# Mutating a nanobody against a plant cupin domain

The target is an (S)-ureidoglycine aminohydrolase cupin domain-containing protein from Petrosaviidae.

Target sequence: MASPMVATPVQLRTSTGRLSFSSSSPPSAAPRRRFAAVRASAEAMATEKLGIRVERNPPESRLSELGVRQWPKWGCEKSKFPWTYSAKETCYLLQGKVKVYPEGHGEEFVEIAAGDLVVFPKGMSCTWDVAEAVDKHYNFE

Starting nanobody, numbered sequentially along the chain: QLQLVESGGGLVQAGGSMRLSCAASRNIDMYFIGWHRQAPGKQRELVAKIIQTYTRYADSVKGRFTISRDNTKNTVYLQMNSLKVEDTAVYYCAAGDRMNSWDYWGQGTQVTVSS

Every structure and outcome here comes from computation, and none has been measured in an experiment.

## Round 1: F32L/Q52V/D97M

The F32L/Q52V/D97M variant is predicted to bind the target far worse than the starting design. Originally, binder Phe32 rests against target Trp74, binder Gln52 meets target Trp83 and hydrogen-bonds to the Thr84 backbone, and binder Asp97 pairs its backbone with target Gly75. The variant cannot be placed reliably, so its contacts offer no explanation. The starting design remains the current lead.

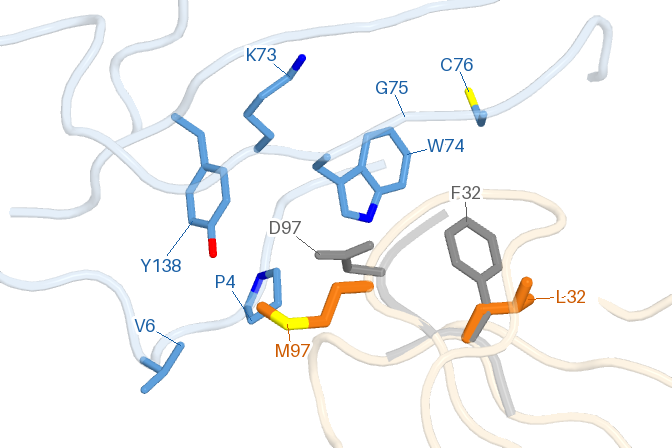
D97M and F32L are overlaid on the earlier pose near target Trp74 and Gly75, with old side chains gray, new ones orange and target residues blue. Dashes in these pictures mark polar contacts in a single prediction; only those that persist from model to model count as bonds in the text.

## Round 2: M30P

Under M30P, predicted affinity moves downward. In CDR1, Met30 nestles against target Met5, Trp83 and Phe140. Proline gives up that packing for a backbone hydrogen bond to target Trp74, and the binder shifts. Its rigid ring may constrain the loop in a way that suits this aromatic patch poorly. Met30 stays.

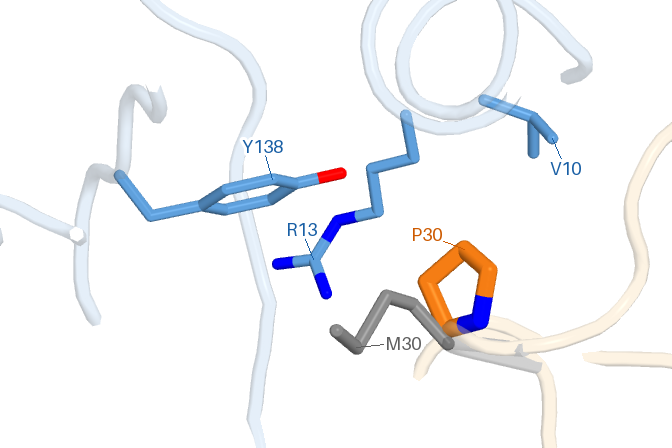
M30P is shown near target Val10, Arg13 and Tyr138, with the old binder overlaid on the new pose.

## Round 3: R98Y

What R98Y does to modelled binding is strengthen it. In CDR3, Arg98 forms a salt bridge with target Asp135 but also sits near the positive Lys73. Tyrosine instead lies against target Gly75 and Cys76 in an adjusted pose. Relief of charge repulsion and a flat ring covering exposed backbone plausibly outweigh the lost salt bridge. This variant becomes the current lead.

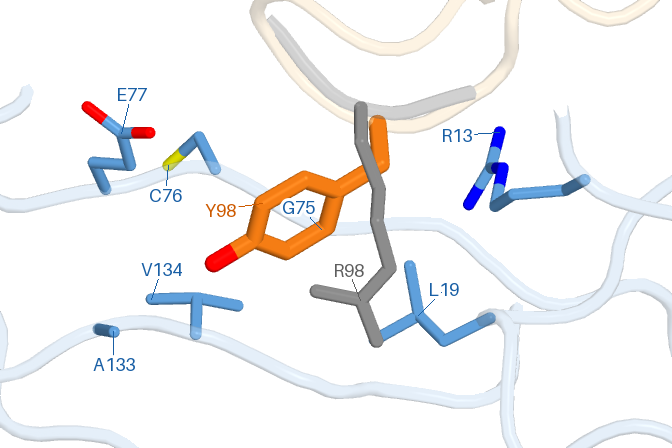
R98Y is shown near target Gly75 and Cys76, with the old binder overlaid on the new pose.

## Round 4: R26K/S101N

The binder is changed by R26K/S101N, and predicted binding is impaired. Neither position 26 in CDR1 nor 101 in CDR3 touches the target consistently, before or after. The pose moves, but direct contacts do not explain the loss. Both mutations are dropped.

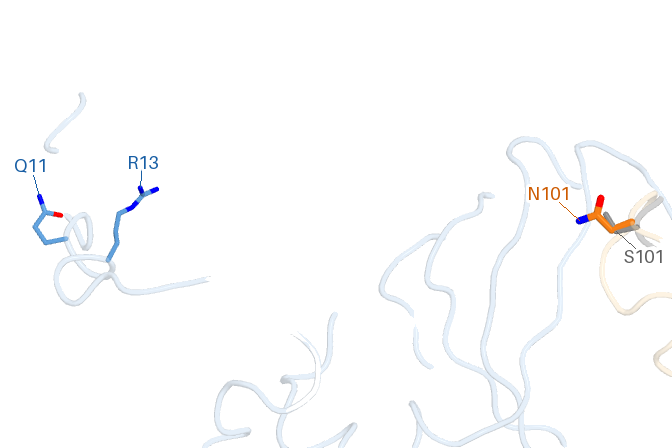
S101N is shown with target Gln11 and Arg13.

## Round 5: M30P/R56K

The computed effect of M30P/R56K is strongly unfavorable for binding. In the current lead, Met30 lies among target Trp74, Trp83, Tyr138 and Phe140, with a backbone hydrogen bond to Trp74. Pro30 only grazes the two tryptophans as the binder shifts, while R56K removes a faint CDR2 contact with target Lys80. Given round 2, proline is the likelier cause, though lysine may contribute. Neither is kept.

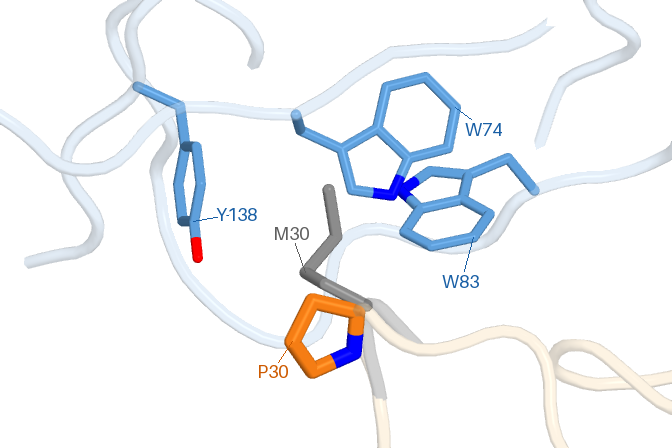
M30P is shown near target Trp74, Trp83 and Tyr138, with the old binder overlaid on the new pose.

## Round 6: F32W/M99S

The F32W/M99S variant's engagement with the target is expected to intensify. Binder Trp32 retains phenylalanine's contact with target Trp74, reaches Cys76 and hydrogen-bonds to the Gly75 backbone. Its indole ring supplies a donor that phenylalanine lacks.

In CDR3, Ser99 keeps methionine's backbone bond with target Gly75 and its contact with Cys76, trading packing against Ser79 for a hydrogen bond to the Glu77 backbone. The pose adjusts, and either new bond could underlie the gain. Both mutations join R98Y in the current lead.

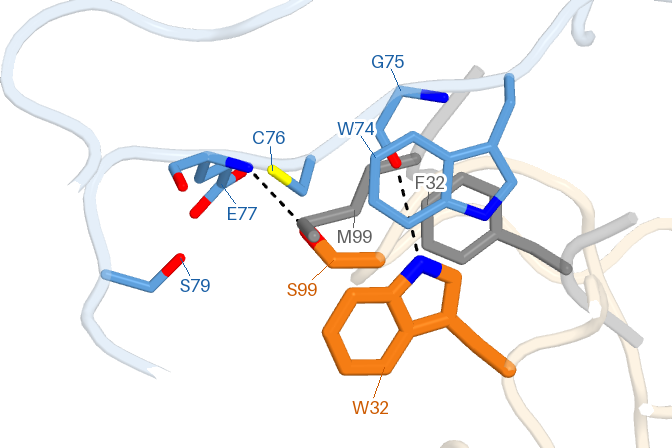
F32W and M99S are shown with target Trp74, Gly75, Cys76 and Glu77.

## Round 7: Y98R/S99M

The Y98R/S99M variant is predicted to bind worse. Binder Arg98 regains the salt bridge with target Asp135 and bonds to the Val134 backbone, but gives up tyrosine's packing and hydrogen bond with Cys76. Binder Met99 loses serine's bonds to target Gly75 and Glu77, and binder Trp32 parts from target Cys76. A close fit along this stretch seems worth more than the charge pair. The current lead stands.

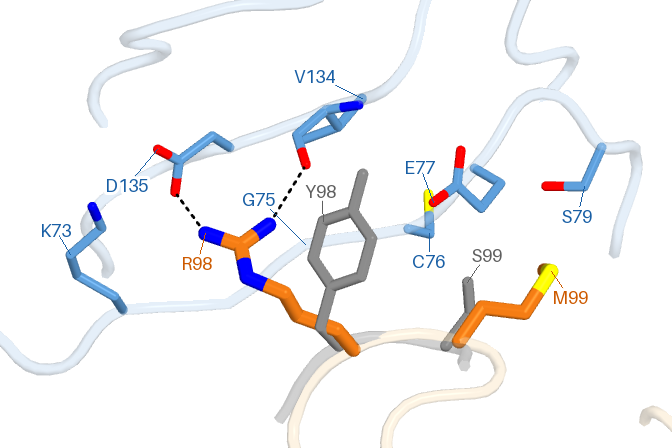
Y98R and S99M are shown with target Gly75, Cys76, Glu77 and Asp135.

## Round 8: S99R

Under S99R, computed affinity falls sharply. Arginine touches target Gly75, Cys76, Glu77 and Ala133 but makes neither of serine's hydrogen bonds, and binder Trp32 loses its packing against target Trp74. Despite the nearby glutamate, a long positive side chain probably crowds a site better suited to a small one. Ser99 is retained.

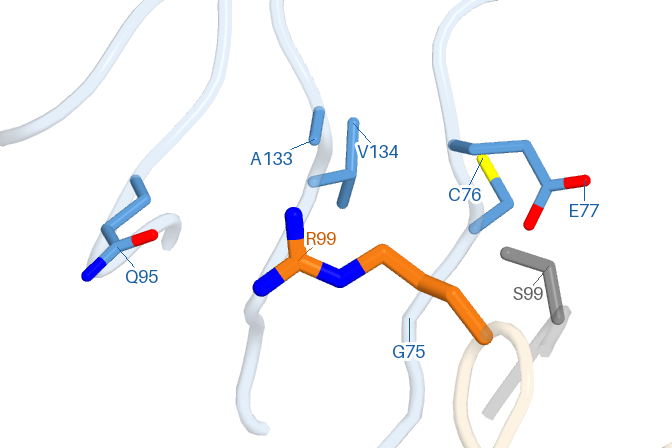
S99R is shown near target Gly75, Glu77 and Ala133, with the old binder overlaid on the new pose.

## Round 9: Y98G

What Y98G does to predicted binding is weaken it greatly. Tyrosine covers target Gly75 and Cys76 and bonds to the latter's backbone, whereas glycine only brushes Gly75. The pose changes, and binder Trp32 loses target Cys76. The ring likely provides both contact surface and support for its neighbors, so Tyr98 stays.

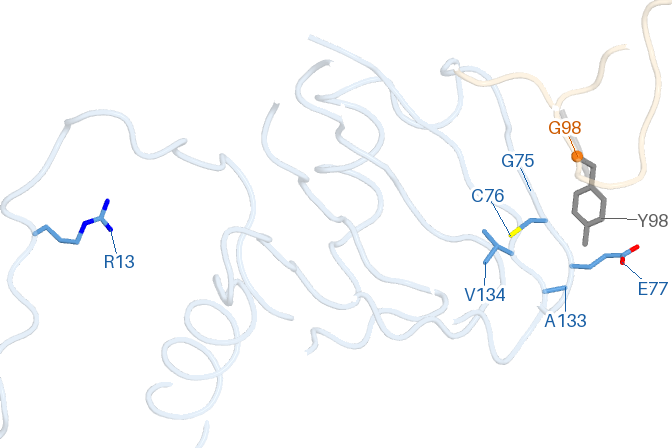
Y98G is shown with target Gly75, Cys76 and Glu77.

## Round 10: I51P/D97G/S101G

The binder receives I51P/D97G/S101G, and severe impairment of modelled binding follows. In the current lead, Ile51 of CDR2 contacts target Trp74 and Trp83, binder Asp97 pairs with target Gly75, and binder Ser101 has no stable partner. No dependable pose emerges for the variant. Proline might distort CDR2 and the glycines might loosen CDR3, but their effects cannot be separated. All three are discarded.

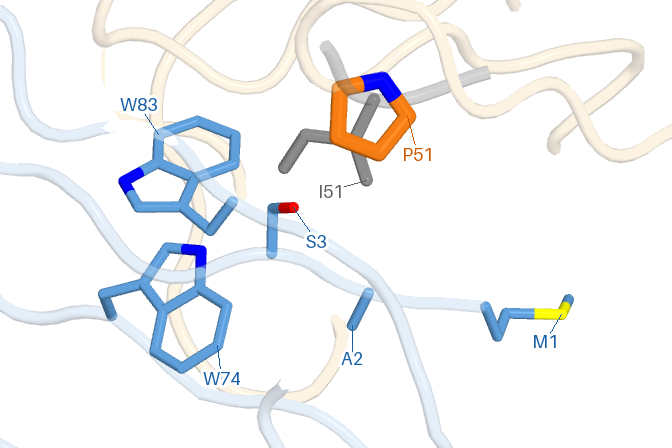
I51P is shown with target Trp74 and Trp83.

## Round 11: W32S/D97I/S99N

For W32S/D97I/S99N, the predicted effect on binding is highly unfavorable. All three replaced binder residues hydrogen-bond to the backbone of target Gly75, and Trp32 also covers target Trp74 and Cys76. Losing the large ring is a plausible cause, but the variant's placement is too uncertain to show which contacts survive. The current lead is unchanged.

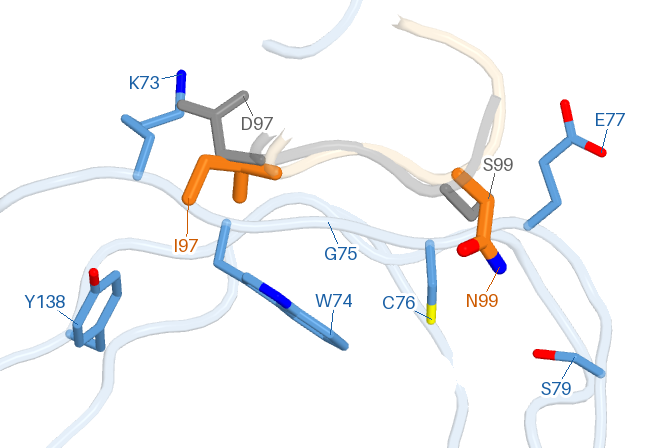
S99N and D97I are overlaid on the earlier pose near target Trp74, Gly75 and Glu77.

## Round 12: M30P/Y54W/Y98G

The M30P/Y54W/Y98G variant's engagement is expected to fade markedly. In a shifted pose, binder Pro30 keeps its backbone bond and contacts with target Tyr138 and Phe140, but no longer packs against Trp74 or Trp83. In CDR2, Trp54 meets target Phe81 and Pro82 just as tyrosine does. Binder Gly98 scarcely reaches target Gly75. Y98G is very costly alone, so this discarded variant says little about tryptophan at 54.

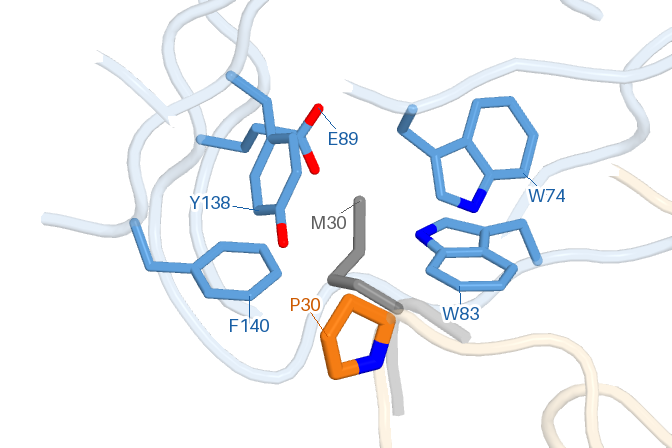
M30P is shown with target Trp74, Trp83, Tyr138 and Phe140.

## Round 13: Y54A

The Y54A variant is predicted to bind less well. Binder Tyr54 spans target Phe81 and Pro82, while alanine reaches only Phe81. A new hydrogen bond from binder Arg56 to the target Lys80 backbone apparently fails to compensate. Aromatic rings often stack well on proline, which may explain the preference. Tyr54 stays.

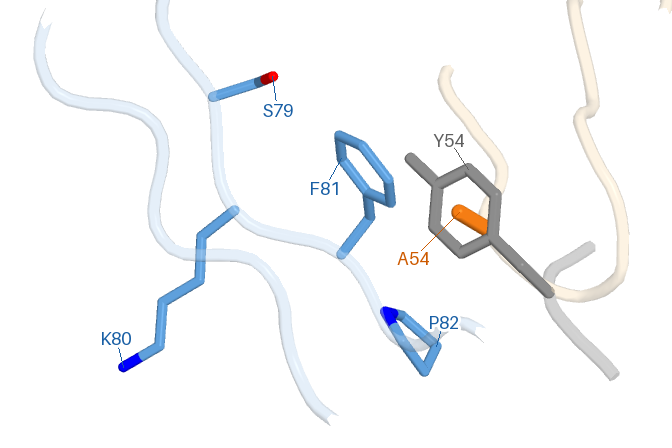
Y54A is shown with target Lys80, Phe81 and Pro82.

## Round 14: Y54L/Y98W

Under Y54L/Y98W, modelled affinity drops steeply. Binder Leu54 loses target Pro82 and only skims Phe81. Binder Trp98 spreads across target Trp74, Cys76, Glu77 and Phe81, but the pose shifts and binder Trp32 loses both its packing and its hydrogen bond. The larger ring may displace that neighbor, although the thinner contact at 54 could also matter. Neither mutation is carried forward.

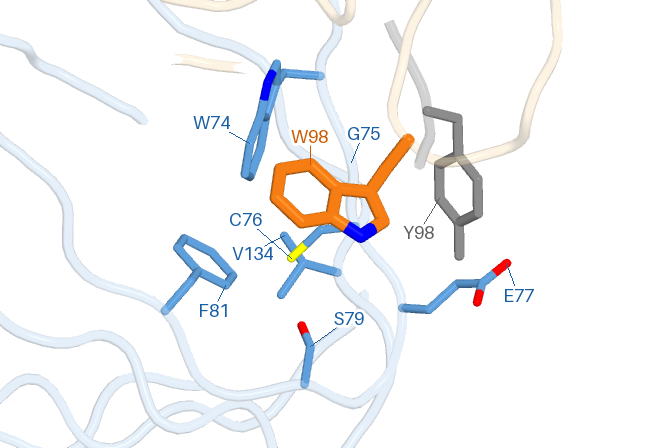
Y98W is shown with target Trp74, Cys76, Glu77 and Phe81.

## Round 15: D97M/S101D

D97M/S101D leaves predicted binding about as it is. Binder Met97 preserves the backbone bond with target Gly75 and adds packing against Trp74 and Tyr138 in a shifted pose. Binder position 101 still has no lasting contact. The extra packing brings no evident net benefit in this pair, and the current lead stands.

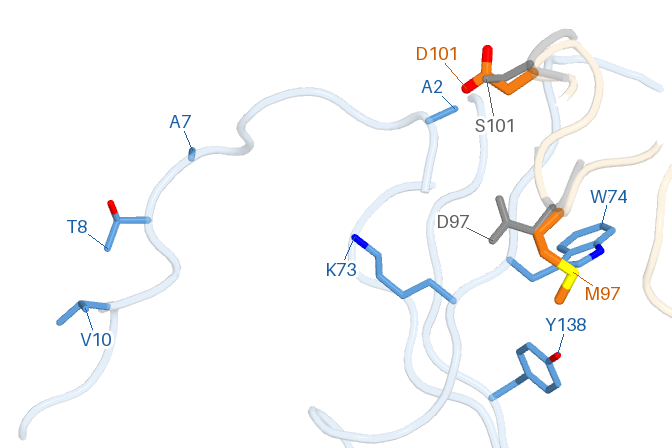
D97M and S101D are shown with target Lys73, Trp74 and Tyr138.

## Round 16: M30I

The binder is changed by M30I, with essentially no net effect on computed binding. Isoleucine keeps the backbone bond to target Trp74 and the packing against Tyr138 and Phe140, while no longer packing against Trp74 or Trp83. Another hydrophobic side chain thus appears acceptable even with fewer partners. The current lead keeps Met30.

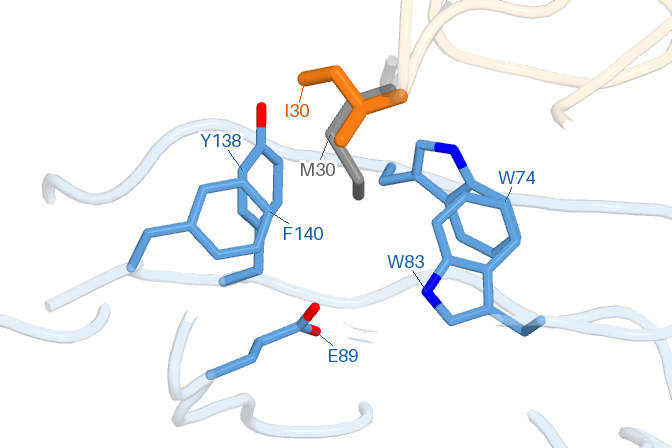
M30I is shown with target Trp74, Trp83, Tyr138 and Phe140.

## Round 17: M30I/I51V/D97S

The predicted effect of M30I/I51V/D97S is favorable for binding. As the pose adjusts, binder Ile30 reaches all four of methionine's aromatic partners. The smaller binder Val51 keeps target Trp83 but releases Trp74. Binder Ser97 retains the bond with target Gly75, touches Trp74 and adds a hydrogen bond to the Lys73 backbone.

Since M30I alone is about neutral, the gain probably involves the other two mutations or their combination with it. This variant becomes the current lead.

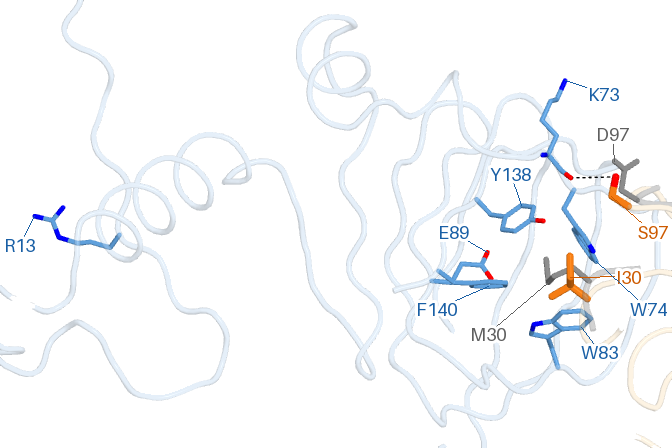
M30I and D97S are shown with target Lys73, Trp74, Trp83 and Tyr138.

## Round 18: T53W/Y98D

The T53W/Y98D variant's engagement is expected to fade substantially. Binder Tyr98 now lies against target Lys73, Trp74, Gly75 and Asp135, hydrogen-bonding to the last. Aspartate keeps only the Gly75 contact and may be repelled by target Asp135. In CDR2, Trp53 loses threonine's light touch on target Pro82. The pose shifts, bringing binder Tyr54 against target Lys80. Removing the ring at 98 is the likelier cause, though it is not isolated here. Both mutations are dropped.

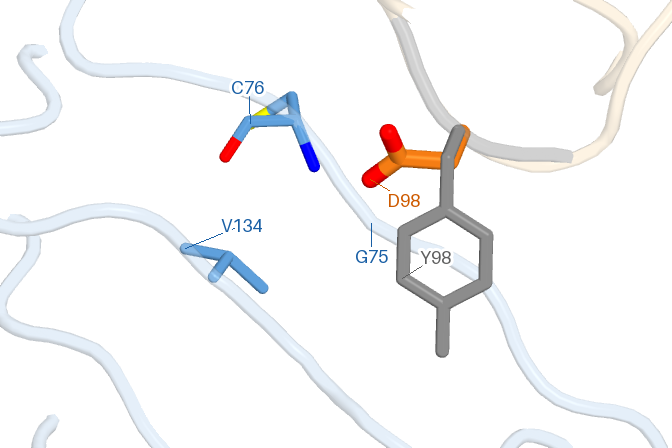
Y98D is shown near target Gly75, Cys76 and Val134, with the old binder overlaid on the new pose.

## The final design: M30I/F32W/I51V/D97S/R98Y/M99S

The round 17 variant is the best overall. Its interface is modelled with confidence, and it is predicted to bind far better than the starting nanobody.

Final sequence: QLQLVESGGGLVQAGGSMRLSCAASRNIDIYWIGWHRQAPGKQRELVAKIVQTYTRYADSVKGRFTISRDNTKNTVYLQMNSLKVEDTAVYYCAAGSYSNSWDYWGQGTQVTVSS

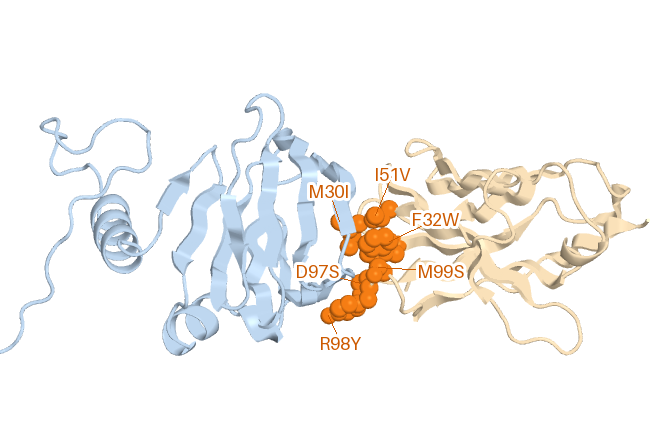
The final complex shows the target in pale blue, the binder in pale orange and the mutated side chains as orange spheres.

## What this target wants from a binder

The predictions favor a binder that hydrogen-bonds to the target backbone from Lys73 to Glu77. Small serines at binder positions 97 and 99 do this, as does tryptophan at 32, though each was gained alongside other mutations. Tyrosine at binder position 98 covers the same stretch and has the clearest individual support. Binder Lys49 and Asn100 add a salt bridge and a hydrogen bond to target Glu77, but neither was varied.

For the target's aromatic patch of Trp74, Trp83, Tyr138 and Phe140, the predictions favor isoleucine or methionine at binder position 30 and an aliphatic residue at 51. Binder Gln52 bonds to the target Thr84 backbone, and a tyrosine at binder position 54 suits target Phe81.

The predictions disfavor proline at binder position 30, alanine at 54, glycine or arginine at 98, and arginine at 99. Tryptophan and aspartate at 98 are also suspect, although each appears only with another mutation. Added bulk is best avoided wherever it costs the backbone hydrogen bonds or the packing of binder Trp32.